The target was a four-helix bundle protein: MNKPITKFSNKRKYDLEERTARFAENVIGLVKQIPVNPVNKRIIEQLVGSAGSLGANYCEANEAESKKDFIHKIGICKKETKEAKHWLRLLKVSDHEYELGVEPLSEEAQELLLIFSSINQSAKRKSIENYYLKNSLKIES

The starting binder was a 72-residue minibinder: DDDDDDEEFLAEVMYDVRQAFKERKRRRIAIMVAQGASDEEIAEFLEKLQRKLDEVLQMLDDVLRPFFERRQ

The predicted pose of the binder on its target:
């Protein structure tokens, strides 16, 4: 029985679950400093929502029971990260005096987006490759 | 072999990340040179970018390798 060292592996130096949670925490910490007004209310609400959903969906991905389910949940994380990045871009405009606080979060959102996109792109390429191999074997037989 | 497919998948993810950082490096250096950045400023950027790449690659290894070895 091949059992990975799960207990040893749980001590993760660069824990993506923790990283996504901290991203949401940092978003909350920033927007609490910003006075709400009619221009920024929806931007702030949507940003907090997408950042929170990103972390929640990654927690679900981390508990996936199959590679297919994991990849699906990572796709949801990608979508939520793109959304958070969009709202951060708008927040820079709506609340320019907070730009220095927003910029590190925009950079983090871009990094998270790269991570999730790379996983999804690799999974997509693998699926396409297997499809062609499978169909090539069927045609020959 | 599921293990071979998992190693290929992990290698592909890491390759994609490396390529994304390589393109970011090329693009950013071109901008910095056009703006008259000093050699020291470019070196500092390269060191920061390399540290960030190393951190992302380590995180991917920590997250993906145990997961694929334990689950289907």
């Amino acid at each position: 029985m091949n059992k990975p060292i799960t207990k040893f592996s749980n001590k993760r130096k660069y824990d993506l679950e923790e990283r996504t949670a901290r991203f949401a925490e940092n978003v909350i910490g920033l927007v609490k400093q910003i006075p709400v007004n009619p221009v920024n209310k929806r931007i702030i609400e949507q940003l907090v929502g997408s950042a929170g959903s990103l972390g929640a969906n990654y927690c679900e991905a981390n508990e996936a029971e199959s590679k297919k389910d994991f990849i699906h949940k990572i796709g949801i994380c990608k979508k939520e990260t793109k959304e958070a990045k969009h709202w951060l871009r708008l927040l820079k405009v709506s609340d320019h005096e907070y730009e220095l606080g927003v910029e590190p979060l925009s950079e983090e959102a871009q990094e998270l987006l790269l991570i999730f996109s790379s996983i999804n792109q690799s999974a997509k390429r693998k699926s396409i490759e297997n499809y062609y191999l499978k169909n090539s074997l069927k045609i020959e037989s | 072999d599921d293990d071979d497919d998992d190693e290929e998948f992990l290698a592909e993810v890491m390759y994609d990340v490396r390529q994304a950082f390589k393109e970011r490096k090329r693009r950013r250096i071109a901008i910095m040179v056009a703006q008259g950045a000093s050699d020291e400023e470019i070196a500092e950027f390269l060191e920061k970018l390399q540290r960030k790449l190393d951190e992302v690659l380590q995180m991917l290894d920590d997250v993906l390798r145990p997961f694929f070895e334990r689950r289907q």

Two binder helices lay across a site with a hydrophobic middle, formed by the target's L16, F70, L114, I115 and I119. Around it sat the target's charged E111, K67, R125 and K126, and a loop running from A64 to S66. All structures and binding outcomes here came from computational prediction rather than measurement.

The first mutant was D16S+R24Y+Q72R. Binder D16 had hydrogen-bonded to target S122 and paired with R125, binder R24 had paired with target E111, and Q72 had grazed target K67. The modeled complex suggested looser binding than the start. No reliable pose emerged, perhaps because both salt bridges were removed together, and the starting binder remained the working design.

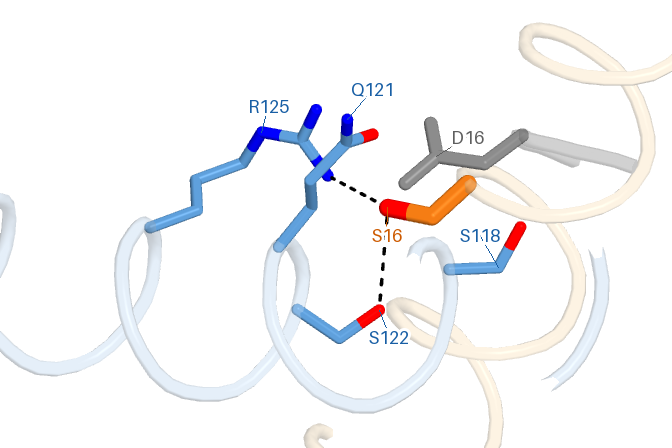
D16S near target S118, S122 and R125, with the old side chain gray, the new one orange and target residues blue. These views use one predicted model apiece and draw its polar contacts as dashes; only those that persist from model to model count as bonds in the text.

V63S changed a second-helix valine that rested against target L16. We would expect this mutant to bind more strongly than the working design. The serine hydrogen-bonded to the backbone of target L16, probably satisfying a polar group that valine could not. V63S was carried forward.

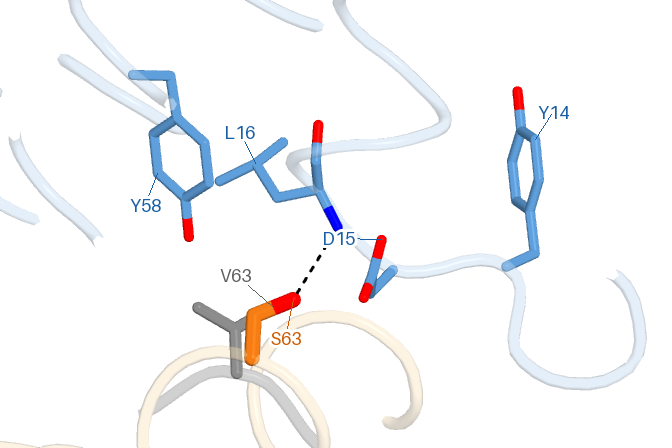
V63S beside target Y14, D15, L16 and Y58.

V13Q replaced a first-helix valine whose side chain touched target I119 and whose backbone bonded to S122. The prediction was a much weaker interaction. The binder adopted a different pose, with glutamine hydrogen-bonding to target S118. A longer, polar side chain apparently suited this snug spot poorly.

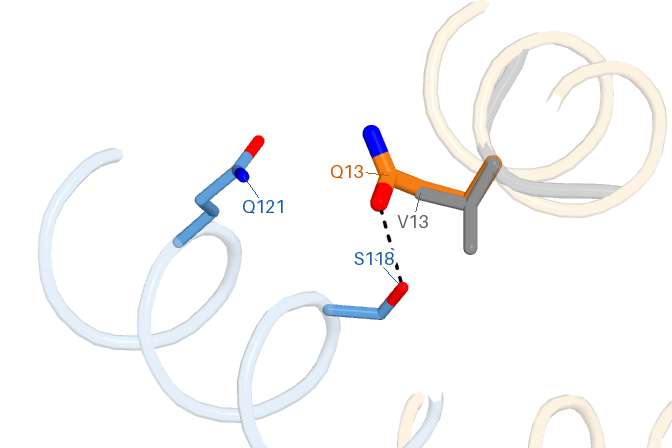
V13Q near target S118 and Q121, with the old binder laid onto the new pose.

E8Y altered a glutamate that now only brushed target K126. With this mutation, the binder was predicted to bind about as strongly. The tyrosine found no lasting partner, suggesting that this peripheral position mattered little, and it was not kept.

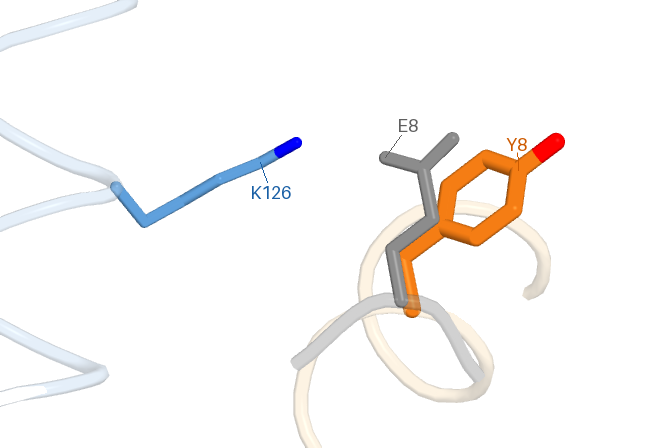
E8Y beside target K126.

D5Q+F9Y+D16Q came next. Binder D5 had paired with target K126, F9 had lain against target S122 and A123, and D16 had engaged target S118, S122 and R125. According to the model, binding decreased sharply. The mutant had no trustworthy pose, so the lost charges and the added hydroxyl could not be judged separately.

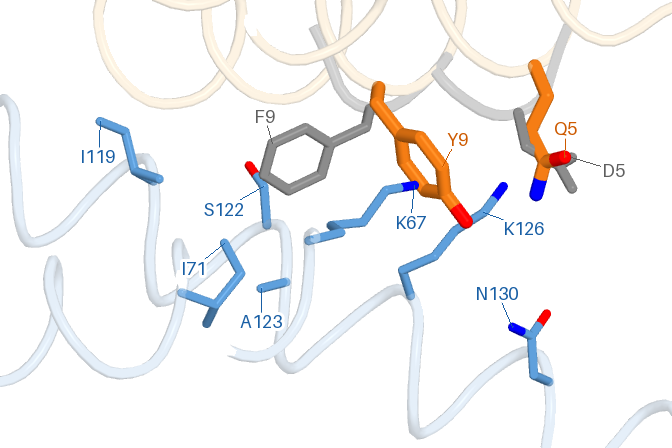
F9Y and D5Q near target K67, I119, S122 and K126, with the mutant laid onto the earlier design's pose.

F21N+F67Q swapped two phenylalanines, the first touching target L114 and the second target A64 and F70. Modeling pointed to far looser binding. No dependable pose was found, plausibly because small amides could not cover the nonpolar surface that the rings had buried.

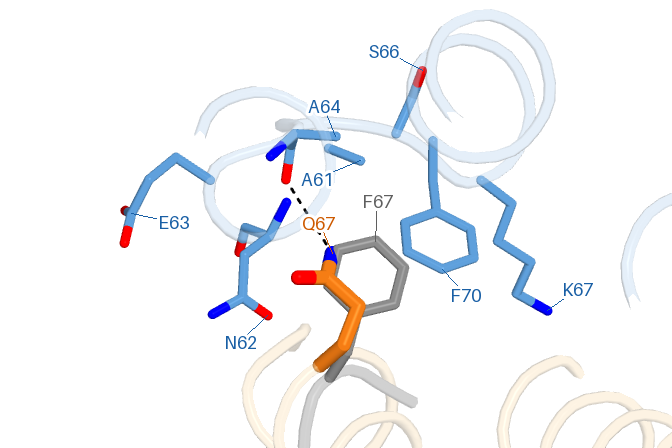
F67Q among target N62, A64, K67 and F70.

L64I reshaped a leucine that reached both F70 and I119 on the target. We would expect weaker binding than the working design's. Isoleucine touched only I119, and salt bridges to target K126 and R125 disappeared. Although equally hydrophobic, isoleucine branches closer to the backbone, which probably spoiled the fit.

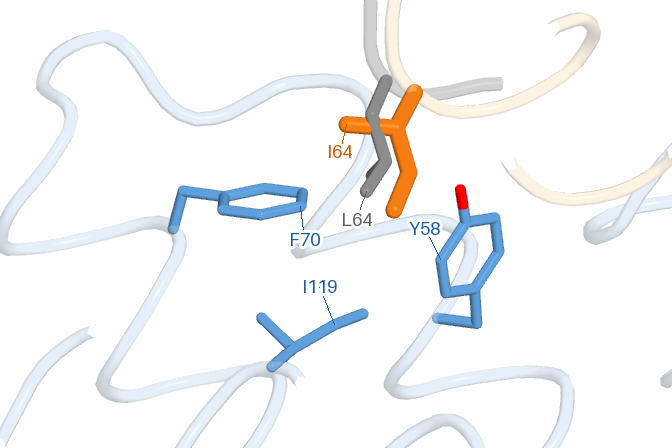
L64I beside target Y58, F70 and I119.

R24Y+F68R replaced the arginine paired with target E111 and a phenylalanine lying on target K67 and F70. The predicted interaction weakened. Tyrosine settled against target Q110 and L114, and binder K52 took over the bridge to E111, but the new arginine held no steady contact. Either lost interaction could have been responsible.

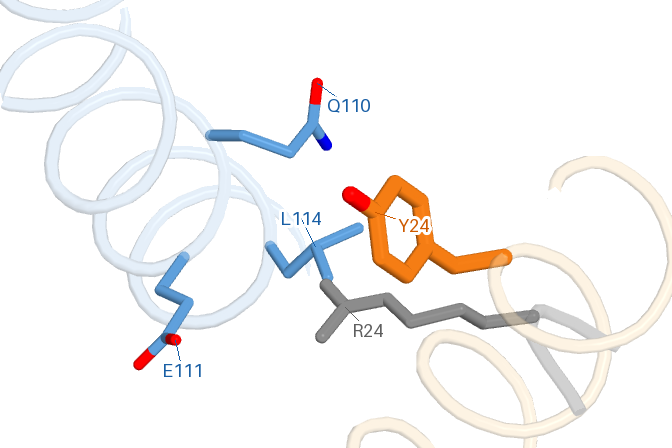
R24Y near target Q110, E111 and L114.

In D16S+D62I+F67W, binder D16 had been engaging target S118, S122 and R125, D62 had skimmed target K13, and F67 had touched target A64 and F70. The mutant was expected to bind more strongly. Serine kept only the S118 contact and isoleucine hardly reached target D15. Tryptophan, however, spread across target N62, A64, S66, K67 and F70 and hydrogen-bonded to the backbone of A61. Its larger ring was the likeliest contributor, though this mutant did not isolate it. All three mutations entered the working design.

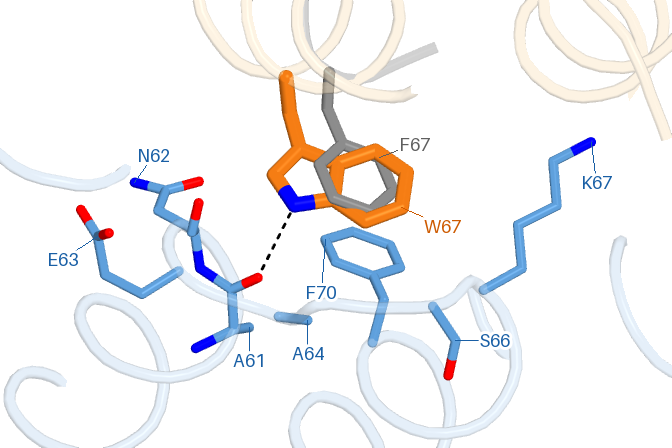
F67W among target A61, N62, A64, S66, K67 and F70.

V13Y+R70Y changed the valine on target I119 and an arginine bonded to the backbone of target N62. According to the model, binding fell steeply. No convincing pose remained. Crowding at binder position 13 would agree with the glutamine result, but the lost arginine might also have mattered.

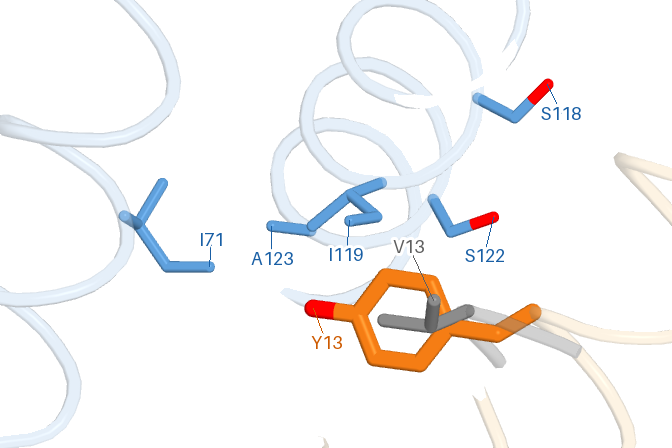
V13Y near target S118, I119 and S122.

E12D+V56M+Q58L followed. Binder E12 had touched target S122 and paired with R125 while lying near the like-charged E129. Binder V56 had rested on target I115, and Q58 had lacked a steady partner. The modeled complex suggested essentially unchanged binding. Aspartate kept the bridge and bonded to S122, methionine added target E111, and leucine reached target Y14. Binder M59 lost target D15 and R19, possibly offsetting those gains, and the working design stayed as it was.

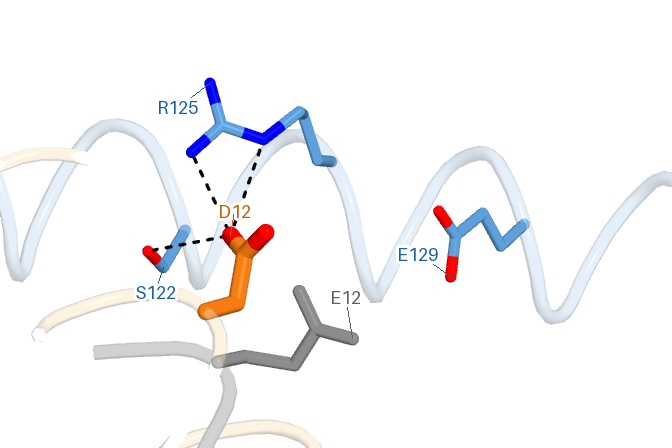
E12D beside target S122, R125 and E129.

D5E lengthened an aspartate at the fringe of target K67 and K126. We would expect binding on par with the working design's. Glutamate leaned against K126 without forming a salt bridge, apparently too little to matter, and was not adopted.

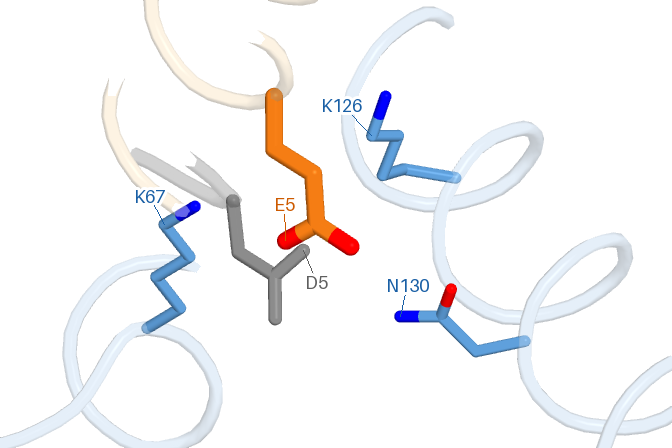
D5E near target K67, K126 and N130.

E12D+P66Q shortened the same glutamate between target R125 and E129 and replaced a second-helix proline that had no stable target contact. The predicted interaction was much stronger. Aspartate held R125 without the close approach to E129, binder S16 also bonded to R125, and glutamine just grazed target D15. Reduced repulsion and a more regular helix without proline were both plausible reasons. Since E12D had brought no net gain alongside other mutations, it could not take the credit alone. The pair was carried forward.

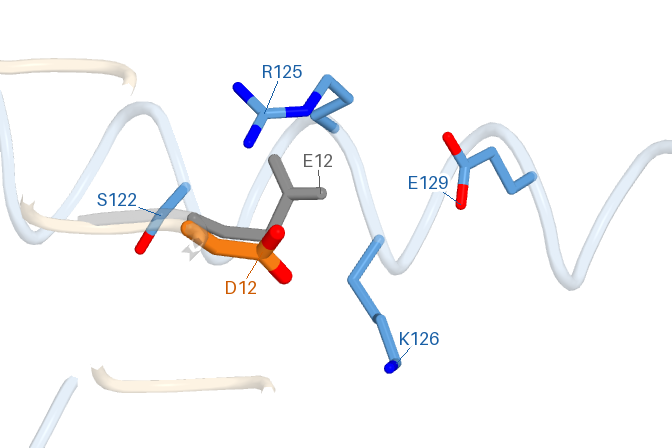
E12D among target S122, R125, K126 and E129.

R24T+S63M replaced the side chains that paired with target E111 and bonded to the backbone of target L16. This binder was predicted to bind far less strongly. Threonine scarcely reached target L114, while methionine lay against target Y58. Losing both polar anchors probably outweighed that new packing.

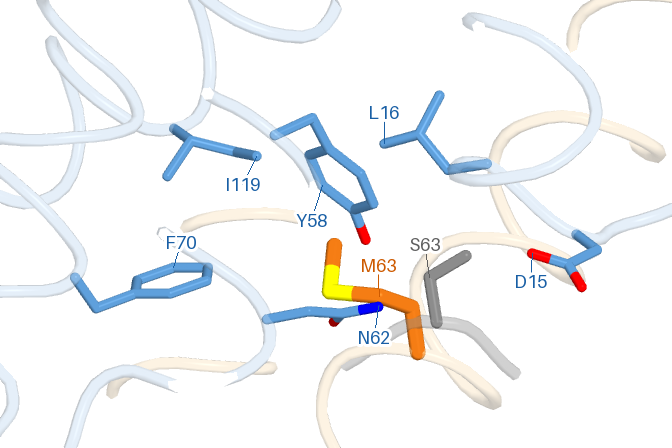
S63M near target L16, Y58 and F70.

In A20G+K52R+V56M, the original residues had touched target L114, grazed E111 and rested on I115, respectively. According to the model, binding was about the same. Arginine formed a bridge to target E111 and methionine touched both E111 and I115, but glycine nearly lost L114, and binder M59 let go of target R19 and I115. Gains and losses seemed to cancel, and none of these mutations was kept.

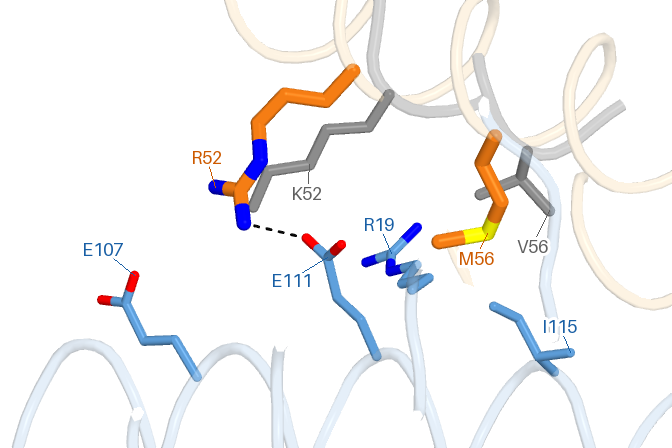
V56M and K52R near target R19, E111 and I115.

W67M replaced the tryptophan that spanned the target loop and now bonded to the backbone of target A64. The modeled complex suggested looser binding. Methionine retained only target F70. This single change indicated that hydrophobicity was not enough here, and that the broad ring and its hydrogen-bond donor were probably useful.

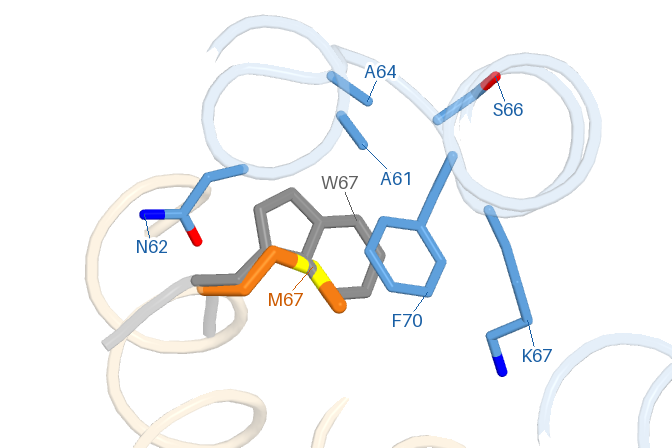
W67M among target N62, A64, S66, K67 and F70.

W67L+R71K changed that tryptophan again, along with a binder loop arginine resting on target E65. We would expect much weaker binding than the working design's. Leucine likewise touched only target F70, and lysine found no steady partner, so the binder probably suffered from losing its hold on the target loop.

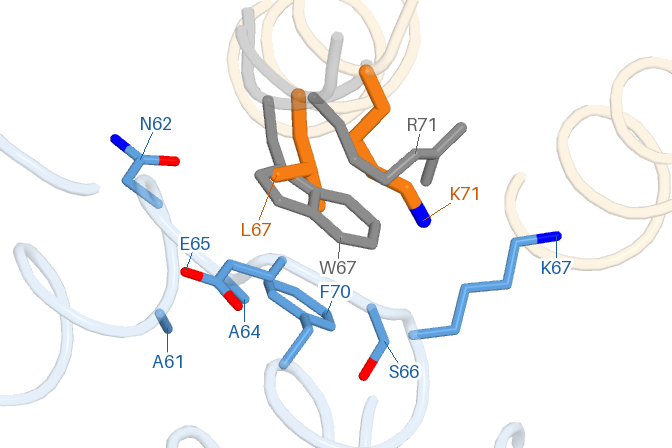
W67L and R71K near target A64, E65, K67 and F70.

The best design overall carried E12D+D16S+D62I+V63S+P66Q+F67W. It had a confidently modeled interface and was predicted to bind far better than the start: DDDDDDEEFLADVMYSVRQAFKERKRRRIAIMVAQGASDEEIAEFLEKLQRKLDEVLQMLDISLRQWFERRQ

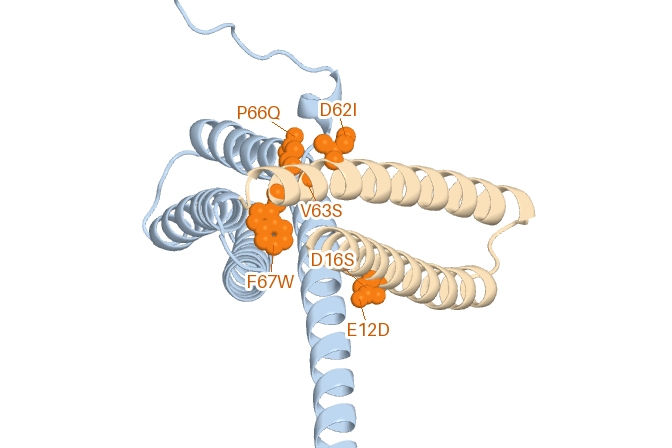
The whole final complex, with the target pale blue, the binder pale orange and side chains that differ from the start as orange spheres.

The predictions favored a well-fitted hydrophobic core: compact valine at binder position 13 against target I119, and leucine at 64 against target F70. Binder F9, A20, F21, V56, M59 and L60 completed the packing, though none was tested alone. The models also favored tryptophan at binder position 67 across the target loop, and a small hydrogen-bonding serine at 63 beside the backbone of target L16.

At the edges, the preferred design placed an acid at binder position 12 and serine at 16 by target R125, arginine at 24 by target E111, and glutamine instead of proline at 66. Evidence for these came only from combined mutations, while single changes at binder positions 5 and 8 made little difference. The predictions argued against larger polar side chains at 13, isoleucine at 64 and aliphatic or amide side chains at 67, and, less directly, against giving up the arginine at 24.